The target is a DUF2442 domain-containing protein, or possibly one domain of it: MIRPADVEARDGYRIWLRYSDGTMGEIDLSHLAGRGVFKAWNKRAFFETVHVSEVGAIAWGEDLELCPDALYMQLTGKSVEEVMPGARTLIADA

The starting binder is a nanobody, numbered sequentially along its chain: QVQLQESGGGLEQPGGSLRLSCATSGVDLRGNGVGWYRQAPGKQRELVATFPRGAGIEYADFVEGRFTISRDNAKNTVYLQMNGLRPEDTAVYYCHAKVFLLGGLASYRYWGQGTQVTVSS

Predicted complex (target, then binder):
Amino acid sequence: MIRPADVEARDGYRIWLRYSDGTMGEIDLSHLAGRGVFKAWNKRAFFETVHVSEVGAIAWGEDLELCPDALYMQLTGKSVEEVMPGARTLIADA
Amino acid sequence: QVQLQESGGGLEQPGGSLRLSCATSGVDLRGNGVGWYRQAPGKQRELVATFPRGAGIEYADFVEGRFTISRDNAKNTVYLQMNGLRPEDTAVYYCHAKVFLLGGLASYRYWGQGTQVTVSS
């Protein structure tokens, strides 16, 4: 069972991630910035609250989360089928 | 925008019943997680019952079959039927929605204002 272990904010809208299998790297989230609920990231201090939540999500503050499996697929290049059987294709914009 | 409004709280005797309602707007009850949490004085919020995204219903262990969550999708309303009330059920009960975005790759949690349930002898 692969779970996020660490996350840190980086410059811009990038985050660094490490997973329980040792996979690590940075992901650029700038394509989401300024859109919908992600307008909260306009405050740098809020973006820097990124953490691994108690349930293992990648979260900012108390209410905003990204799916850790989706981020894992992005880091590793694995398909949705390999990581999340039955997962839906990403829909642009929230 | 998502809005959640609880009602139906109040004062009851041990063994009594209450029915909580949560009127929702801006959320599709069938596609998102919806349910109830509670917070007693000096404690953290804890799950009571939820329809998670997908199939099924989840109840906290302390419910012990006493509460039933239901929903009316046509009325955009979620209910919690509370039977066999005990003093330890005294808490503020919050309607909760976990709204999934970007095809499920992101989510945002919304909370109602809460409704007080008090159970005293």
């Amino acid at each position: 069972m692969i779970r996020p272990a660490d996350v840190e904010a980086r410059d811009g809208y990038r985050i660094w991630l490490r997973y329980s299998d040792g996979t690590m790297g940075e992901i650029d989230l700038s394509h989401l910035a300024g859109r919908g609920v992600f307008k909260a990231w306009n405050k740098r201090a809020f973006f820097e609250t990124v953490h691994v939540s108690e349930v293992g999500a990648i979260a900012w503050g108390e209410d905003l989360e990204l799916c850790p499996d989706a981020l894992y697929m992005q880091l590793t290049g694995k398909s949705v089928e390999e990581v999340m059987p039955g997962a839906r294709t990403l829909i642009a914009d929230a | 925008q998502v809005q959640l409004q609880e009602s139906g709280g109040g004062l009851e005797q041990p063994g009594g019943s209450l029915r909580l309602s949560c009127a929702t707007s801006g959320v599709d009850l069938r596609g998102n997680g919806v349910g109830w949490y509670r917070q007693a004085p000096g404690k953290q919020r804890e799950l009571v019952a939820t329809f998670p995204r997908g199939a099924g219903i989840e109840y906290a262990d302390f419910v012990e079959g006493r509460f039933t969550i239901s929903r009316d999708n046509a009325k955009n309303t979620v209910y919690l039927q509370m039977n066999g009330l005990r003093p330890e059920d005294t808490a503020v009960y919050y309607c909760h929605a976990k709204v999934f975005l970007l095809g499920g790759l992101a989510s945002y949690r919304y909370w109602g204002q809460g409704t007080q349930v008090t159970v005293s002898s």

All structures here are computed rather than measured, so read every effect on binding as a prediction.

Checked in silico, L102Y looks like a wash. The binder's L102, in CDR3, rests against the target's L32 and F38. Tyrosine keeps only F38, and elsewhere the binder's framework W111 loses its hydrogen bond to the target's D63. These losses carry no apparent cost, perhaps because a ring suits the aromatic F38 well enough to compensate. L102 stays.

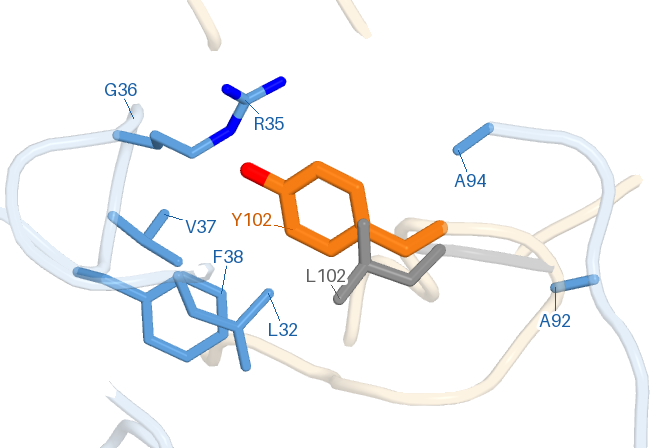
L102Y near the target's L32, V37 and F38, with the old side chain gray, the new one orange and target residues blue. The close-ups each come from a single predicted structure, whose polar contacts are dashed; some don't hold up in repeat predictions, and the text doesn't count them.

The model says S107Y greatly weakens the interface. The binder's S107, also in CDR3, forms a backbone-to-backbone hydrogen bond with E65 in a target strand. With tyrosine, the model cannot place the binder reliably. Backbone pairing holds chains close together, so a bulky ring may simply have no room. The serine is kept.

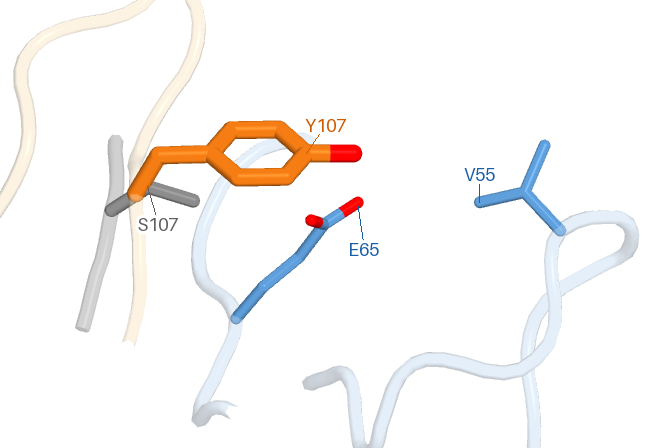
S107Y laid onto the earlier design's pose, beside the target's V55 and E65.

Set against the best design so far, the L101W variant is predicted to be a weaker binder. L101 in CDR3 makes a hydrophobic contact with the target's V37, while the tryptophan variant has no dependable docking arrangement. Tryptophan is hydrophobic too, so its size or rigid shape is the likelier problem. The change is dropped.

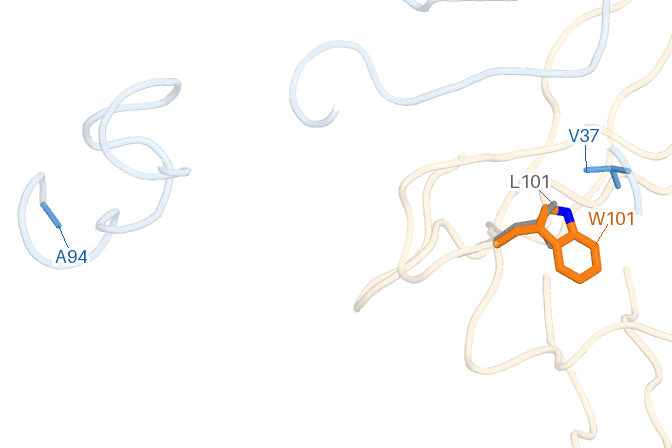
L101W with the target's V37 and A94.

If L105M is made, the binder is expected to bind the target better. Leucine at this CDR3 position hydrogen-bonds through its backbone to that of the target's C67. Methionine preserves the bond and also reaches A70 in a target helix. Its longer, flexible side chain plausibly covers nonpolar surface that branched leucine misses, although the binder's pose shifts as well. This becomes the best design so far.

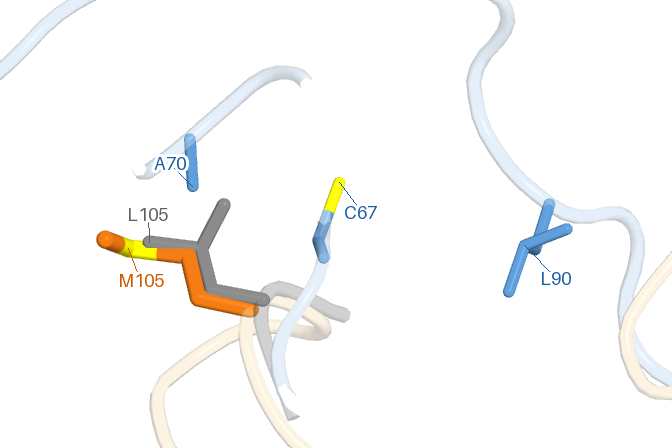
L105M among the target's C67, A70 and L90.

Once R53Y+Y110M is made, the predicted grip is far looser than that of the best design so far. Position 53 in CDR2 has no lasting contact with the target as either residue. In CDR3, Y110 grazes the target's V37 and methionine does not, and the binder's L101 loses V37 too. The tyrosine may help support the loop, but the two changes cannot be judged separately. Neither is kept.

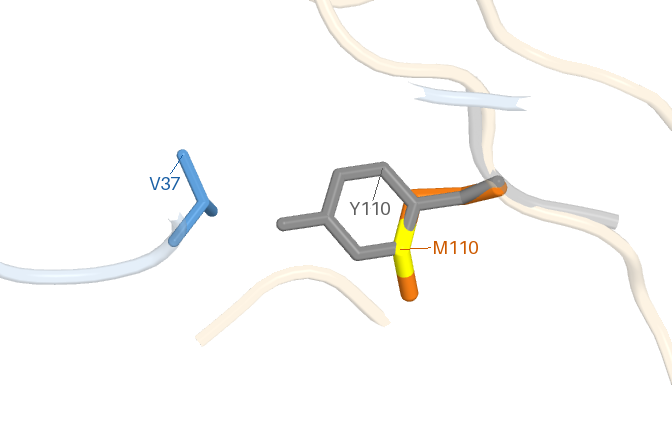
Y110M beside the target's V37.

An in silico check of L102F+G104Q points to a large binding downgrade. Beforehand, the binder's L102 lies against the target's L32 and F38, and G104 in CDR3 only brushes the target's C67. Afterward, no reliable complex emerges. The earlier tolerance of tyrosine at 102 casts suspicion on replacing the glycine, though this pair cannot prove it. Both changes are discarded.

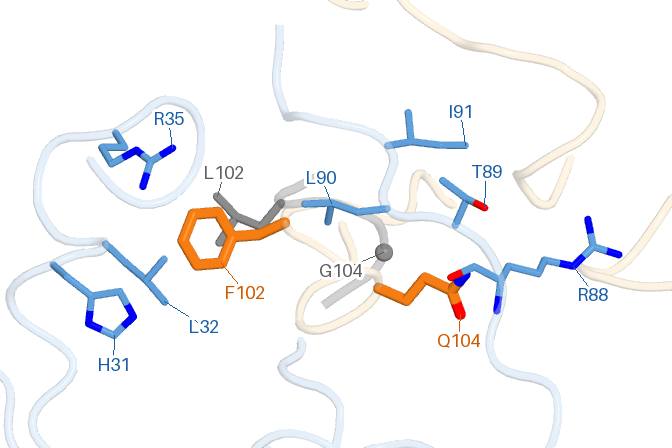
L102F+G104Q with target residues including H31, L32, R35, L90 and I91.

According to the model, R109H strengthens the interface. R109 in CDR3 lies against the target's D63, pairs with its backbone and forms a salt bridge with the target's E65. Histidine keeps the D63 contacts and trades the salt bridge for a hydrogen bond, while the binder's S107 gains a further hydrogen bond to E65. A compact polar side chain may let both residues engage the glutamate, outweighing the lost charge pair. H109 is carried forward.

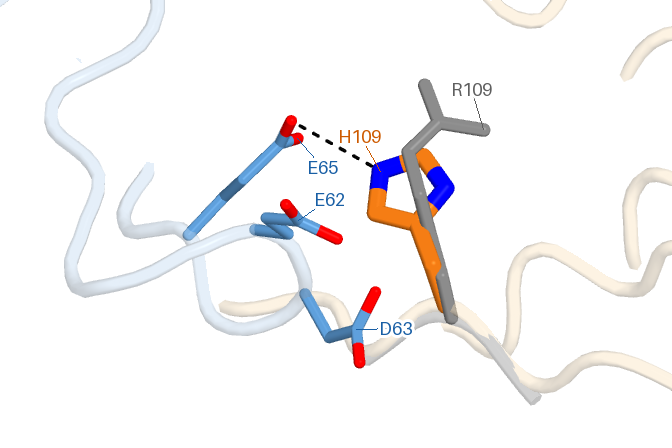
R109H facing the target's E62, D63 and E65.

The G104K+Y108M variant is computed to be a much weaker binder than the best design so far. Lysine at 104 lightly touches the target's C67, as glycine does, and also L90. Methionine at 108 in CDR3 meets the same target residues as tyrosine: V37, D63 and L64. The contacts therefore do not explain the drop. Losing glycine's flexibility or tyrosine's broad ring could each matter, and both original residues stay.

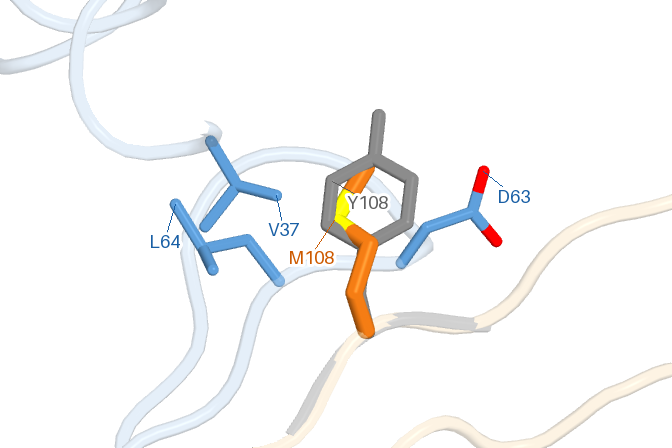
Y108M against the target's V37, D63 and L64.

With G33A+M105F, the binder is predicted to bind better. Position 33 in CDR1 makes no consistent target contact before or after. Phenylalanine at 105 retains methionine's backbone bond to the target's C67 and its contact with A70, and adds the target's L32, L66 and L71. Filling this leucine-lined pocket is the likely source of the gain, but a contribution from A33 cannot be excluded. Both changes enter the best design so far.

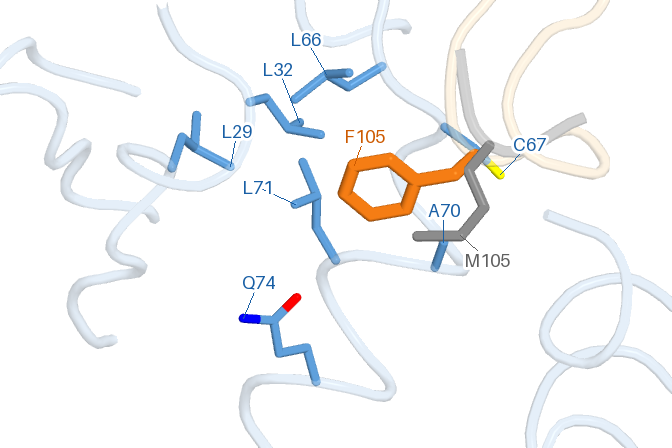
M105F surrounded by target residues including L32, L66, C67, A70 and L71.

Once A55D is made, the binder is expected to grip about as tightly as the best design so far. Neither alanine nor aspartate at this CDR2 position engages the target, so the added negative charge probably just faces solvent. A55 remains.

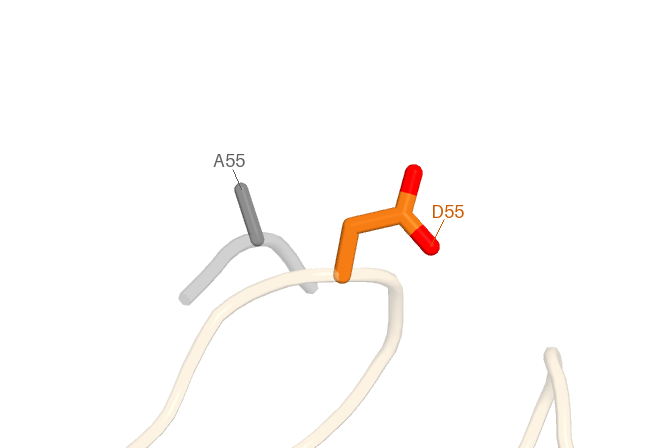
A55D, with the old binder laid onto the new pose and no target residue close enough to draw.

Checked in silico, A106N+S107T looks like a major downgrade. In CDR3, A106 nestles against the target's F38, and S107 bonds with the target's E65 through the backbone and a further hydrogen bond. The variant cannot be docked with confidence. Asparagine brings a larger, polar group to an aromatic neighbor, and threonine adds a branch beside the paired backbone. Either could disrupt a close fit, and neither is adopted.

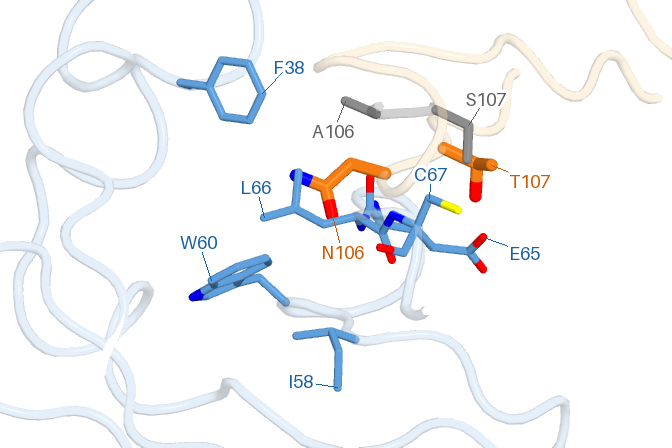
A106N+S107T laid onto the earlier design's pose, near target residues including F38, W60, E65 and L66.

The model says F105W weakens the interface. Tryptophan at the binder's position 105 keeps the backbone bond to the target's C67 and the contact with A70, and picks up the target's I91. However, it gives up L32, L66 and L71. The larger ring seems unable to settle into the pocket that phenylalanine occupies, so F105 stays.

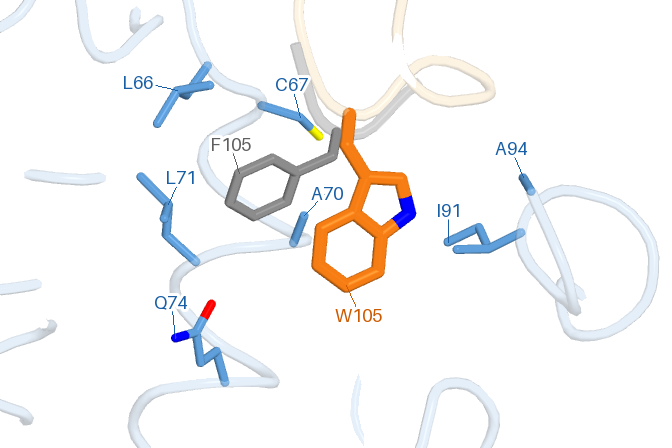
F105W with target residues including L66, A70, L71 and I91.

The F100Y variant is predicted to bind about as well as the best design so far. Although position 100 belongs to CDR3, neither ring holds a contact with the target, and the extra hydroxyl apparently has nothing to add. Being in the binding loop does not by itself put a residue at the interface. F100 is retained.

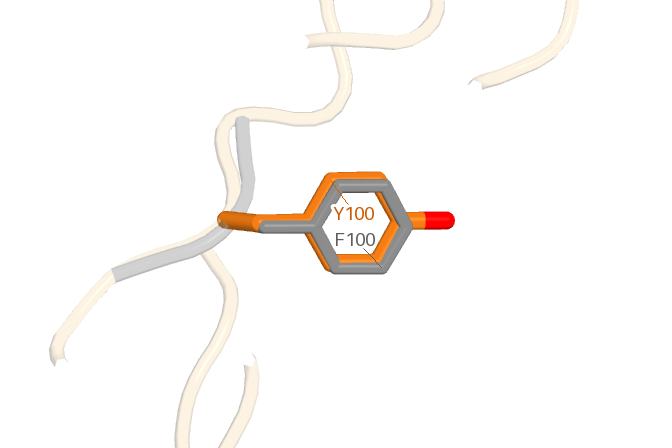
F100Y, with no target residue near enough to be shown.

If R30G+R53S is made, the binder is expected to bind equally well. These arginines, in CDR1 and CDR2, form no persistent contacts with the target, and nor do their replacements. Their positive charges seem dispensable, even though the binding site includes acidic residues. The pair is not carried forward.

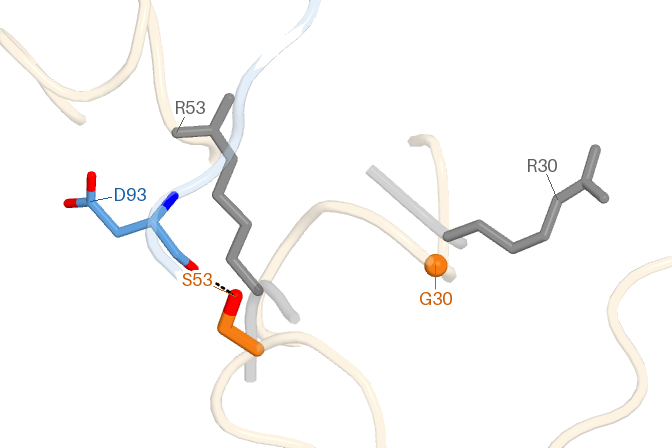
R30G+R53S with the target's D93.

Once R30G is made alone, the modeled grip is about as tight as that of the best design so far. The binder's position 30 again stays out of steady contact. Together with the previous trial, this suggests that R30G and R53S each have little effect, rather than canceling each other. R30 stays.

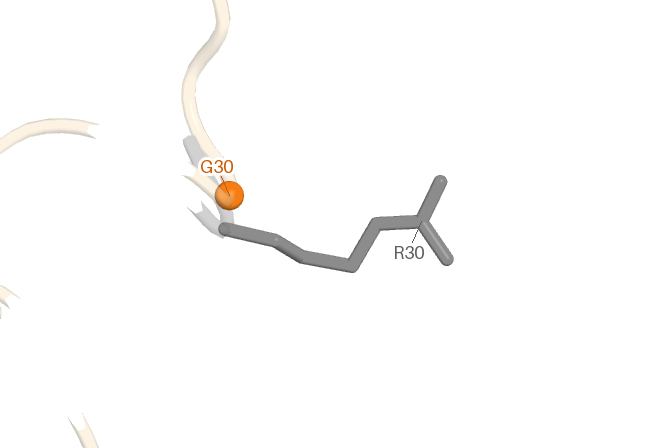
R30G, with no target residue within drawing distance.

Tested in silico, F105V looks like a binding downgrade. Valine at the binder's position 105 maintains the backbone bond to the target's C67 and still meets A70, but loses L32, L66 and L71. It is probably too short to fill the pocket. Valine and tryptophan thus forfeit the same leucines from opposite ends of the size range, and phenylalanine is kept.

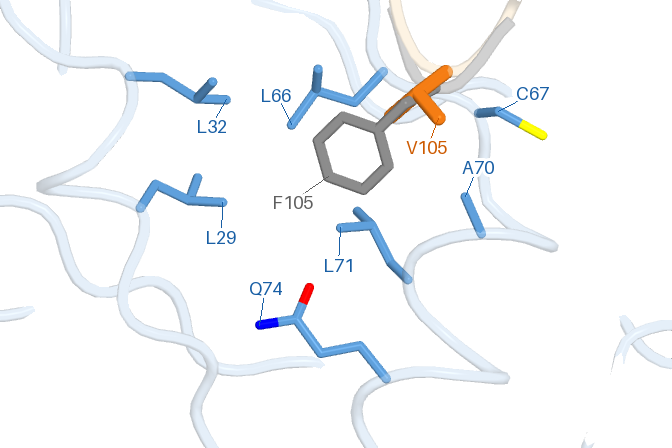
F105V among target residues including L32, L66, A70 and L71.

In the model, G104L+S107P severely weakens the interface. The binder's G104 skims the target's C67 and L90, and S107 hydrogen-bonds to the target's E65, whereas the variant has no trustworthy bound position. Proline lacks both a backbone NH and serine's hydroxyl, and leucine adds bulk where there was none. Either could be responsible, and both are dropped.

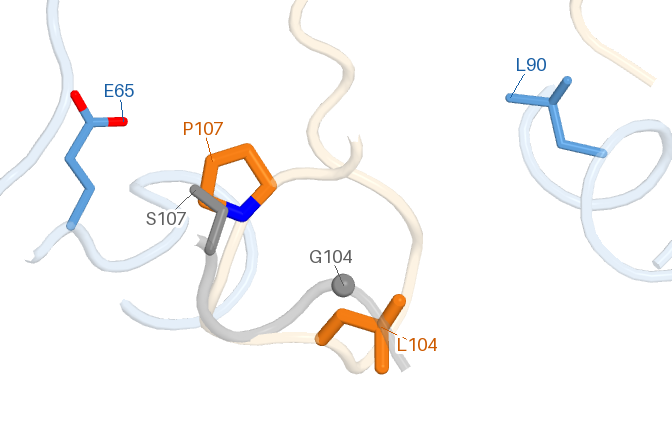
G104L+S107P near the target's E65 and L90.

Compared with the best design so far, the G104I variant is a weaker binder in the prediction. Where glycine only glances off the target's C67 and L90, isoleucine presses against L90 and I91, but the binder's L102 loses the target's L32. New hydrophobic contact is not enough here. A branched residue may restrict a loop shape that glycine allows, which would also fit the poor results of the paired changes at 104. The glycine stays.

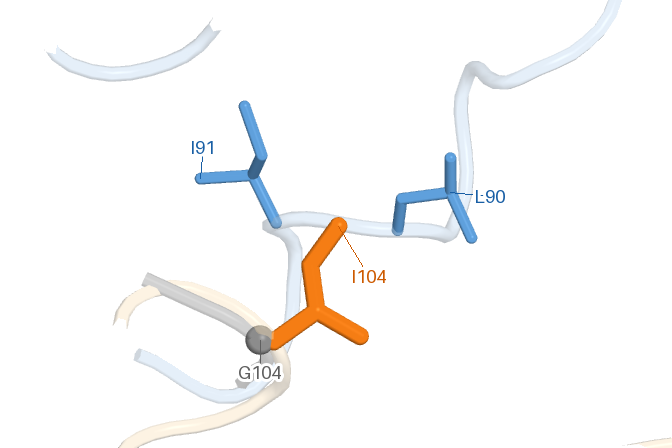
G104I beside the target's L90 and I91.

The best design overall carries G33A+L105F+R109H and is predicted to bind far better than the start, with moderate confidence in its modeled interface: QVQLQESGGGLEQPGGSLRLSCATSGVDLRGNAVGWYRQAPGKQRELVATFPRGAGIEYADFVEGRFTISRDNAKNTVYLQMNGLRPEDTAVYYCHAKVFLLGGFASYHYWGQGTQVTVSS

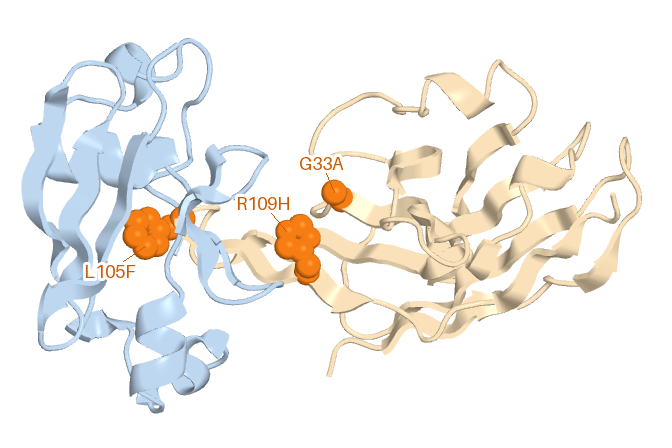
The whole final complex, with the target pale blue, the binder pale orange and side chains that differ from the start as orange spheres.

For this target, the predictions favor a CDR3 that pairs its backbone with the target while covering the adjoining hydrophobic surface. Binder positions 105, 107 and 109 make backbone hydrogen bonds to the target's C67, E65 and D63, respectively. Phenylalanine is the preferred side chain at 105, where it fits among the target's L32, L66, A70 and L71. Valine appears too small there and tryptophan too large.

At the target's acidic patch, the models favor compact hydrogen-bonding residues, serine at 107 and histidine at 109. The binder's K98 supplies a salt bridge to E65 and its W111 a hydrogen bond to D63, though neither is varied. Around the target's L32, V37 and F38, the favored design has leucines at 101 and 102, with tyrosine tolerated at 102. It also keeps A106, Y108 and Y110, for which the evidence comes only from paired changes.

The predictions argue against tryptophan at 101, against replacing G104, and against bulk at 107, with threonine and proline there also suspect. R30G, R53S, A55D and F100Y, all without steady contacts, offer no expected gain. What the models reward is a side chain sized to its site that leaves the loop's backbone pairing intact.